# A minibinder on the helical face of a RidA protein

The binder covered a largely hydrophobic helical surface near the N-terminus of its target, a RidA family protein from Candidatus Marsarchaeota group 2. Every structure here was predicted, and every verdict on binding came from assessing those models, with nothing measured.

Target sequence: MGQGWGVRRVLLSVESLLSSCLVGGSRNTLRRQVGGDSKYEVEFGYSRAVRVGSIVLVAATSGSDQPEPELAPDTYAQAKRAIQKINEALESLGFGLDDVVRLRVFAKRELGLEDFKRAYREFFADIRPALSLVYVSGFPSDKTILEIEAEALKDG

Starting binder, 86 residues: DREILALVIIRIDENGRGVVTIRDENGVRTIFTNITREQLRRMIDALRENEDELRAEGFEVEFPDPDDNGRVLVELRYVRDRRRRR

In silico complex, binder last:
């Protein structure tokens, strides 16, 4: 019934133009975003990843998110799946894991550190981003052992 | 007789800082705050440089005198030609 599609499109264009004026220099900076499959994205109003110019920020991503209703507790499997989802979001925005400069890992104490290291090294051993790993008391889902957020940057 | 579908306002607050707000069918929201004078100048320049394109998209574009208009620097009105919709 409304004109939301047309209105939203033109407002996003104006917002992008104005946003470019908030950074140094004279170039226009576009904002793009991609979603994942989590129902929480709609419920809370967030994106899997957001790109602004040469920077992508990827929200904390678990290996236990949908579409898999049942998830093995295996640390290696959850870590690998989380990193793959991050890579999918990055690729949707024209980035790749090679562009990742910062990773933050939030993990339960039962995280198997050796299994995490094995999964992590399969993707990042040569990329060597700045890495933090901290233990937290838990996540919204009891099955989640870890979540990973990422920051990526391309040299322009 | 025109229908305003969305409104973008760029103004200066009481502390001399820029603020950008949007009003549409979902209400009013502030999208940028604490904008410096240099950033405001760049926004105004960018809007003037793109004025023809904005009008082609359906915007009415106005740069009022802030002294006479509540410190408003830019008003963009996205409009639909007069007509009640069914």

Initially, the binder's first helix lay against the target's Leu17, Leu18, Cys21 and Leu22, while its strands and loops covered Val7, Val10, Leu11, Val14 and Glu15. Each mutant was compared with the template, meaning the best design up to that point.

## Around the target helix

The first mutant carried arginine in place of the binder's loop residue Asn26 and aspartate in place of Thr30 in its third strand. The pair was predicted to be neutral. Neither position touched the target consistently before or after, so the new charges had no evident partners. Binder Val20 picked up a contact with target Leu18, but the template stayed.

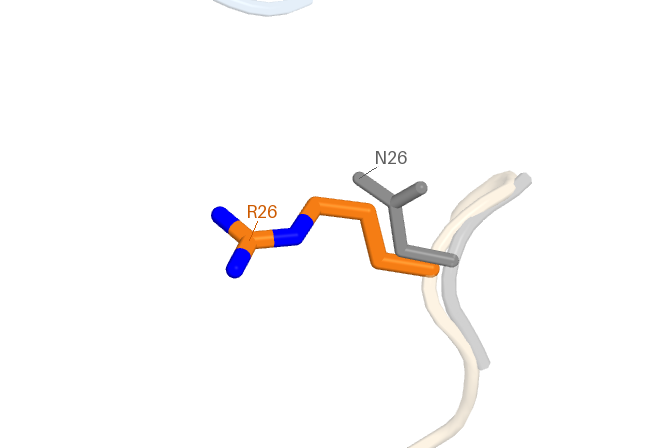
Arginine in place of binder Asn26, with no target residue near enough to draw; close-ups show old side chains in gray, new ones in orange and target residues in blue. Here and below, any dashes link polar atoms that lie close in one sampled model; the text goes by what most predictions agree on, which may be fewer bonds.

Leucine in place of Gln39 and methionine in place of Glu57, both in the binder's first helix, left the modelled interface about as good as before. Leu39 gave up a hydrogen bond to the backbone of target Leu22 and packed against that residue and Cys21. Met57 exchanged a salt bridge with target Arg9 for contact with Val10. The pose shifted, and the hydrophobic gains may simply have offset the polar losses. Neither substitution was kept.

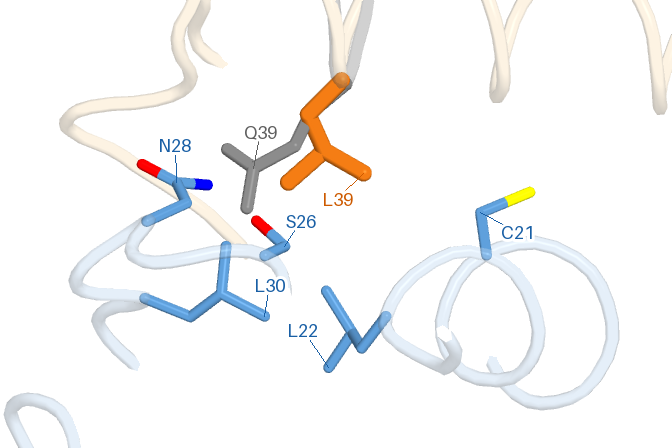
Leucine in place of binder Gln39, near target Cys21, Leu22, Asn28 and Leu30.

Next came asparagine in place of Val28, in the binder's third strand, and tryptophan in place of its loop residue Phe59. The modelled interface improved, and this mutant became the template. The larger tryptophan ring kept phenylalanine's contacts with target Val10 and Val14 and also reached Leu11. Asn28, where valine had made no lasting contact, touched target Val34 and hydrogen-bonded to the backbone of Gly35.

The binder also settled differently, losing the Glu57 salt bridge and some helix packing while its Arg29 formed a backbone hydrogen bond with target Gln33. This suggested pairing between the binder's third strand and a target strand, though neither substitution could be credited alone.

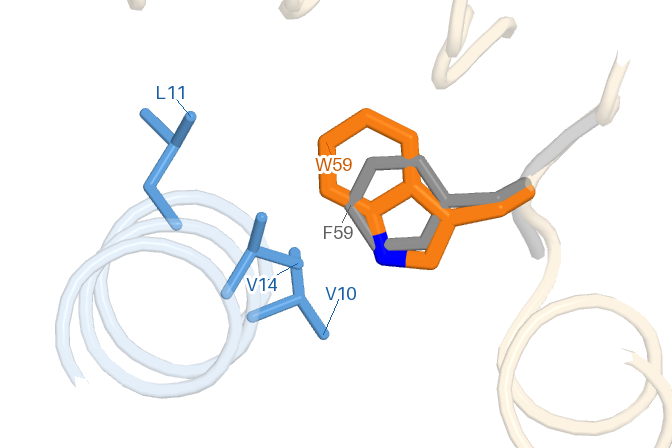
Tryptophan in place of binder Phe59, beside target Val10, Leu11 and Val14.

## The end of the target helix and the adjoining strand

Threonine in place of the binder's loop residue Ile35, with valine in place of Arg42 in its first helix, was computed to be strongly unfavorable. No reliable pose emerged, so only the old contacts could be read. Ile35 had rested on target Leu22, and Arg42 had touched Cys21 and hydrogen-bonded to the backbones of Cys21 and Val23. Threonine is smaller and more polar than isoleucine, and valine has no side-chain donors, so either loss could have mattered.

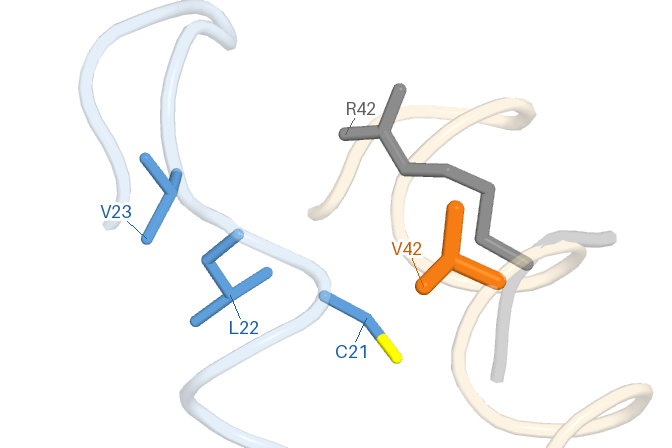
Valine in place of binder Arg42, overlaid on the earlier pose beside target Cys21, Leu22 and Val23.

With tyrosine in place of Phe32 in the binder's third strand and alanine in place of Val74 in its fifth, the predicted effect was neutral. Phe32 had lain against target Glu15, Ser19, Leu22 and Leu30. Tyrosine retained all but Ser19 and added a hydrogen bond to Glu15, while position 74 had no persistent contact in either form. The new bond brought no net gain in this pairing, and the template was unchanged.

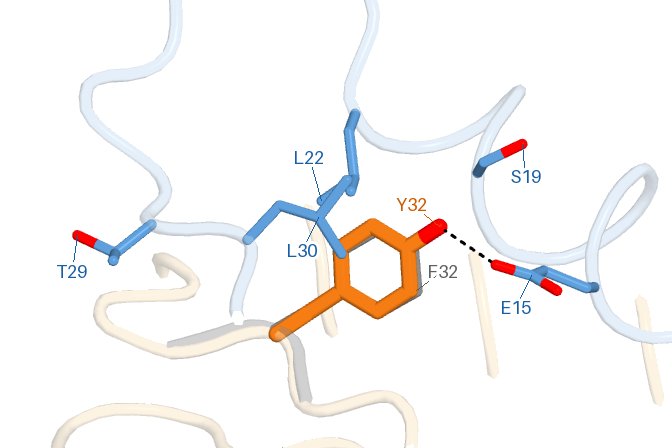
Tyrosine in place of binder Phe32, among target Glu15, Ser19, Leu22 and Leu30.

Aspartate in place of binder Thr30, now tested alone, was expected neither to help nor to hurt. Threonine had packed against target Glu15 and Arg32. Aspartate kept both contacts and formed a salt bridge with the arginine, but brought its negative charge close to the glutamate. Attraction and repulsion may have roughly cancelled, and the substitution was set aside.

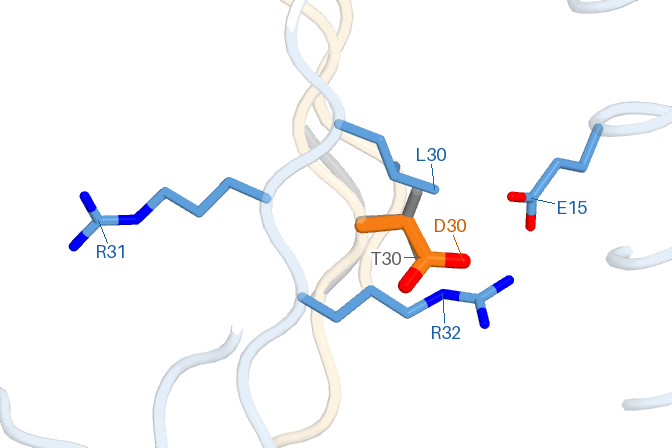
Aspartate in place of binder Thr30, near target Glu15, Leu30, Arg31 and Arg32.

A mutant with only valine in place of binder Ile35 was predicted to be severely deleterious. The binder could no longer be placed with confidence, although valine is just one methylene group smaller. The isoleucine's reach toward target Leu22 may have been important, but that contact hardly explained so large an effect.

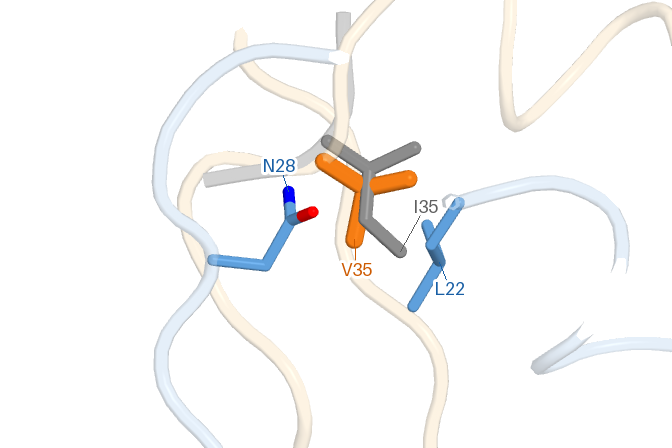
Valine in place of binder Ile35, overlaid on the earlier pose near target Leu22 and Asn28.

The modelled interface deteriorated sharply with serine in place of binder Asn28 and tryptophan in place of Ile35. Again there was no dependable pose. Serine might have been too short to maintain the bond to target Gly35, and tryptophan too bulky beside target Leu22. Together with the threonine and valine mutants, this suggested that position 35 required a particular shape, although only valine had been tested alone.

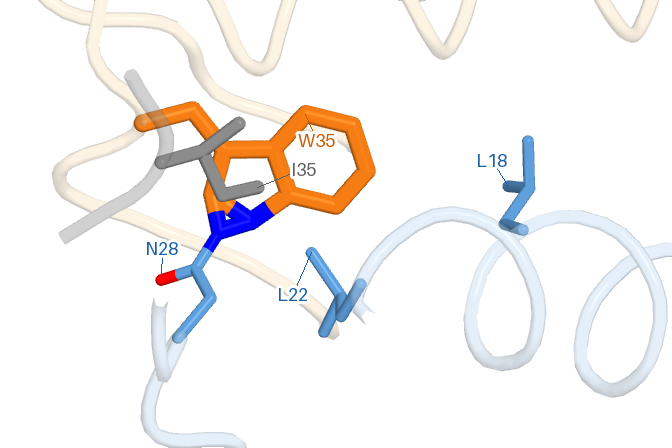
Tryptophan in place of binder Ile35, near target Leu18, Leu22 and Asn28.

Aspartate in place of the binder's loop residue Asn34, combined with histidine in place of Leu47 in its first helix, was expected to hurt badly. The prediction gave no trustworthy arrangement. Asn34 had hydrogen-bonded to the backbone of target Arg27, and aspartate lacks its donor group. Leu47 had packed on target Leu18, a nonpolar neighbour poorly suited to histidine. The two effects could not be separated, and the template remained.

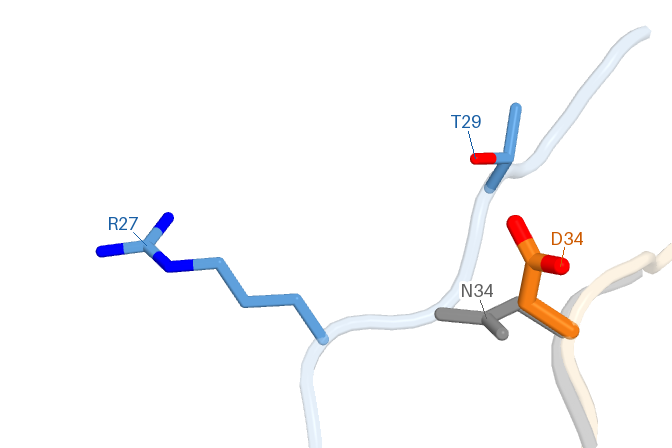
Aspartate in place of binder Asn34, overlaid on the earlier pose near target Arg27 and Thr29.

## Along the binder's third strand

Tyrosine in place of binder Phe32 returned, this time with serine in place of Thr33. The combination was computed to be favorable and became the template. Tyr32 again hydrogen-bonded to target Glu15 while packing on Leu22 and Leu30, a sensible fit for a ring with a polar tip. Ser33 preserved threonine's backbone bond with target Thr29. Since tyrosine had been neutral alongside alanine at position 74, either serine contributed here or alanine had masked a benefit. The contacts did not distinguish these readings.

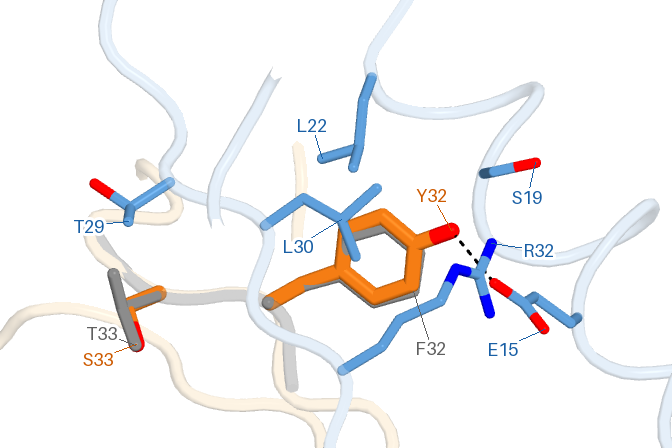
Tyrosine in place of binder Phe32 and serine in place of Thr33, near target Glu15, Leu22, Thr29 and Leu30.

Proline in place of binder Arg29, with valine in place of Ala46 in the first helix, was predicted to be deleterious and was dropped. Val46 added target Cys21 to an existing contact with Leu17. Pro29, however, lost the backbone bond with target Gln33 and only grazed the strand, while neighbouring binder Asn28 lost its hold on Val34 and Gly35. Proline has no backbone amide hydrogen, making disrupted strand pairing the likelier cause.

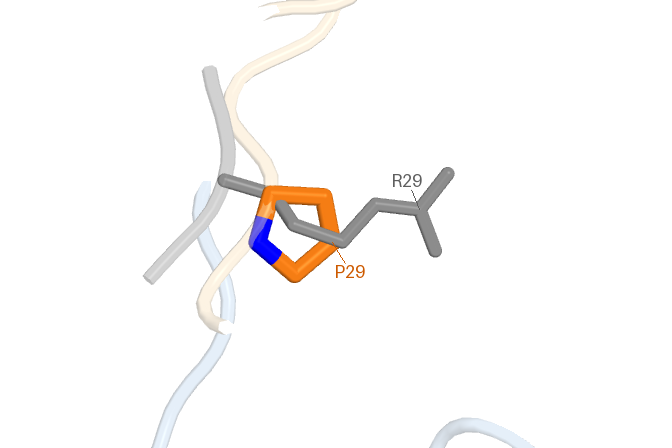
Proline in place of binder Arg29, with no target residue near enough to draw.

On this template, aspartate in place of binder Thr30 was expected to help, and it was carried forward. Threonine's hydrogen bond to target Arg32 became a salt bridge, and aspartate also touched target Leu30 and Glu15, still close to the latter's like charge. The same substitution had been neutral before Tyr32 and Ser33 arrived. Those neighbours may have subtly changed the geometry, but the contacts offered no clear explanation.

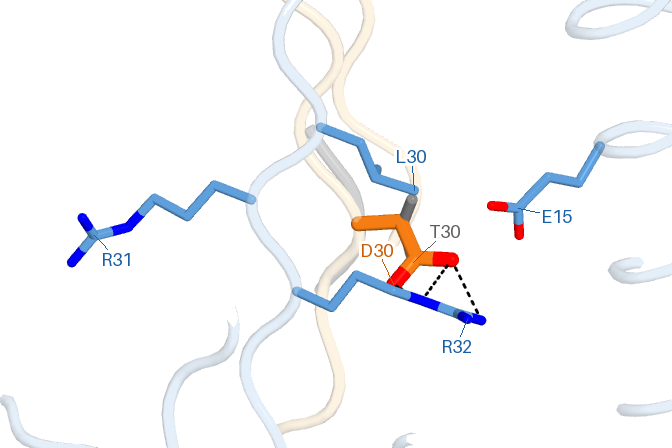
Aspartate in place of binder Thr30, with target Glu15, Leu30, Arg31 and Arg32 around it.

Glutamate in place of binder Tyr32 and leucine in place of Gln39 were together computed to be highly unfavorable. No convincing pose remained. Glutamate removed the ring from target Leu22 and Leu30 and would have put another negative charge near Glu15. Leucine could not reproduce glutamine's hydrogen bonds to target Asn28 and the Leu22 backbone. Its earlier tolerance pointed toward glutamate as the greater problem, though the template had since changed.

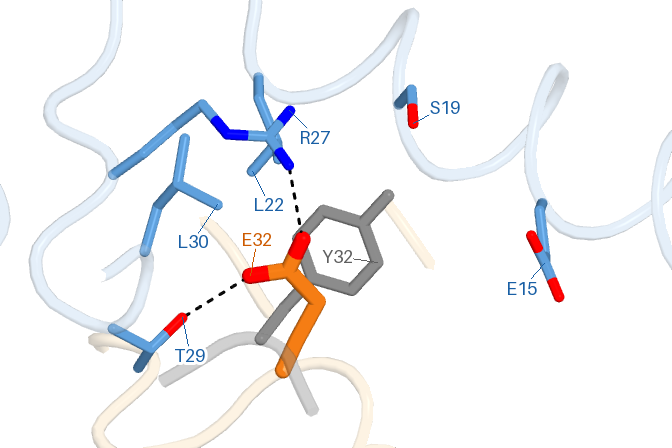
Glutamate in place of binder Tyr32, near target Glu15, Ser19, Leu22 and Leu30.

## The binder's hairpin turn

The turn leading into the binder's third strand received asparagine in place of Glu25 and arginine in place of Asn26. This was predicted to be beneficial, and both joined the template. Position 25 still made no regular contact, and position 26 only brushed target Gly35, as before. Binder Gly27, however, gained a backbone hydrogen bond with that glycine. The effect was plausibly indirect, through the turn's shape or charge.

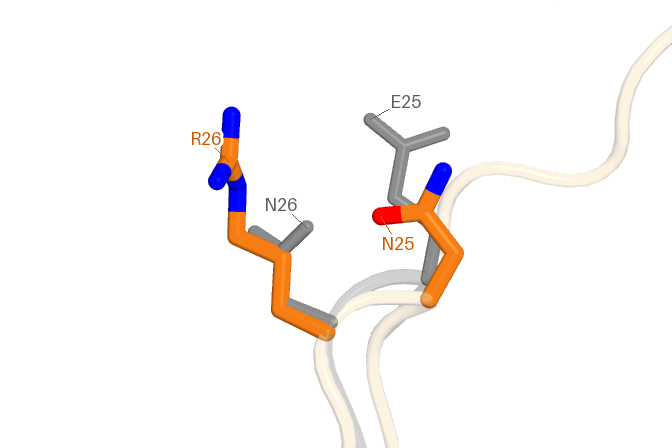
Asparagine in place of binder Glu25 and arginine in place of Asn26, with no target residue near enough to draw.

With alanine in place of Arg23 in the binder's second strand and asparagine in place of Gly27 in the turn, the modelled interface improved, giving a new template. Position 23 scarcely met target Leu11 in either form. Asn27 retained the backbone bond to target Gly35, packed against it, and added hydrogen bonds to Glu41 and the backbone of Tyr46. Asparagine suits many tight turns and offers an amide that glycine lacks, so it was the likelier contributor, although it was never tested alone.

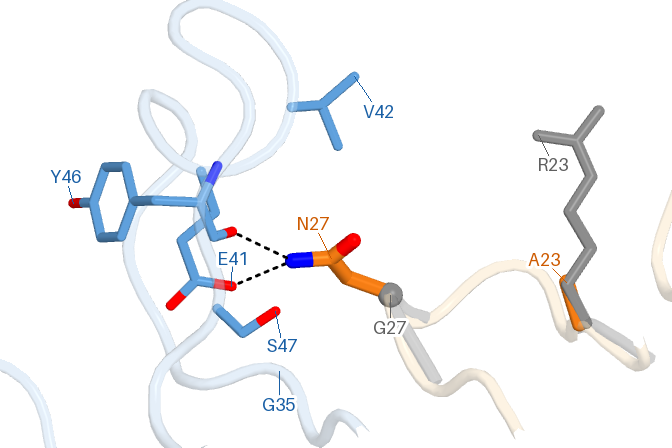
Asparagine in place of binder Gly27 and alanine in place of Arg23, with target Gly35, Glu41, Tyr46 and Ser47.

Phenylalanine in place of binder Asn28 and histidine in place of Leu76, in the fifth strand, were predicted to be strongly deleterious. Phe28 traded the hydrogen bond to target Gly35 for packing on Leu11 and Arg32. Meanwhile, binder Trp59 lost Leu11 and Asp30 lost its packing on target Glu15, suggesting that the new ring disturbed its neighbours. His76 gave up only a faint contact with target Val14, though it might also have unsettled the binder's fold. Neither was retained.

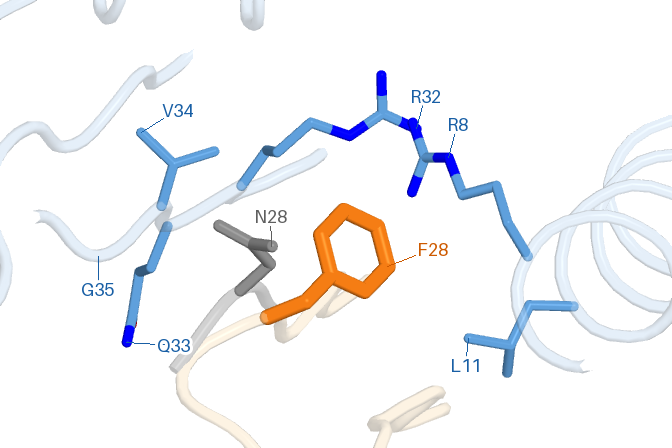
Phenylalanine in place of binder Asn28, near target Leu11, Arg32, Val34 and Gly35.

## The whole interface

The best design was the template that had acquired Ala23 and Asn27. It also carried Asn25, Arg26, Asn28, Asp30, Tyr32, Ser33 and Trp59. Its interface was confidently modelled and computed to be far more favorable than the starting one.

Final binder: DREILALVIIRIDENGRGVVTIADNRNNRDIYSNITREQLRRMIDALRENEDELRAEGWEVEFPDPDDNGRVLVELRYVRDRRRRR

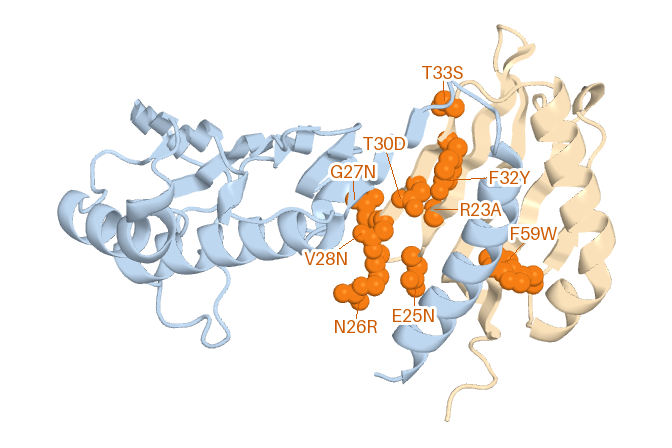
The final complex, with the target in pale blue, the binder in pale orange and side chains that differ from the start as orange spheres.

The predictions favored hydrophobic cover for the target helix. Binder Trp59 spanned target Val10, Leu11 and Val14, while binder Met43 and Leu47 covered Leu18. Isoleucine at binder position 35, against target Leu22, had the most direct support, since even valine was poorly tolerated. At the helix's end, binder Gln39 and Arg42 supplied hydrogen bonds to the target backbone.

They also favored backbone pairing along the target strand, through binder positions 27, 29, 31 and 33. The preferred side chains there were asparagines at 27 and 28 near target Gly35, an aromatic ring with a hydroxyl at 32 for target Glu15 and, once Tyr32 and Ser33 were present, aspartate at 30 for target Arg32.

The models argued against shortening binder Ile35 and, on the weaker evidence of paired substitutions, against proline in the pairing strand, serine or a bulky ring at 28, negative charge at 32 or 34, valine at 42 and histidine at 47.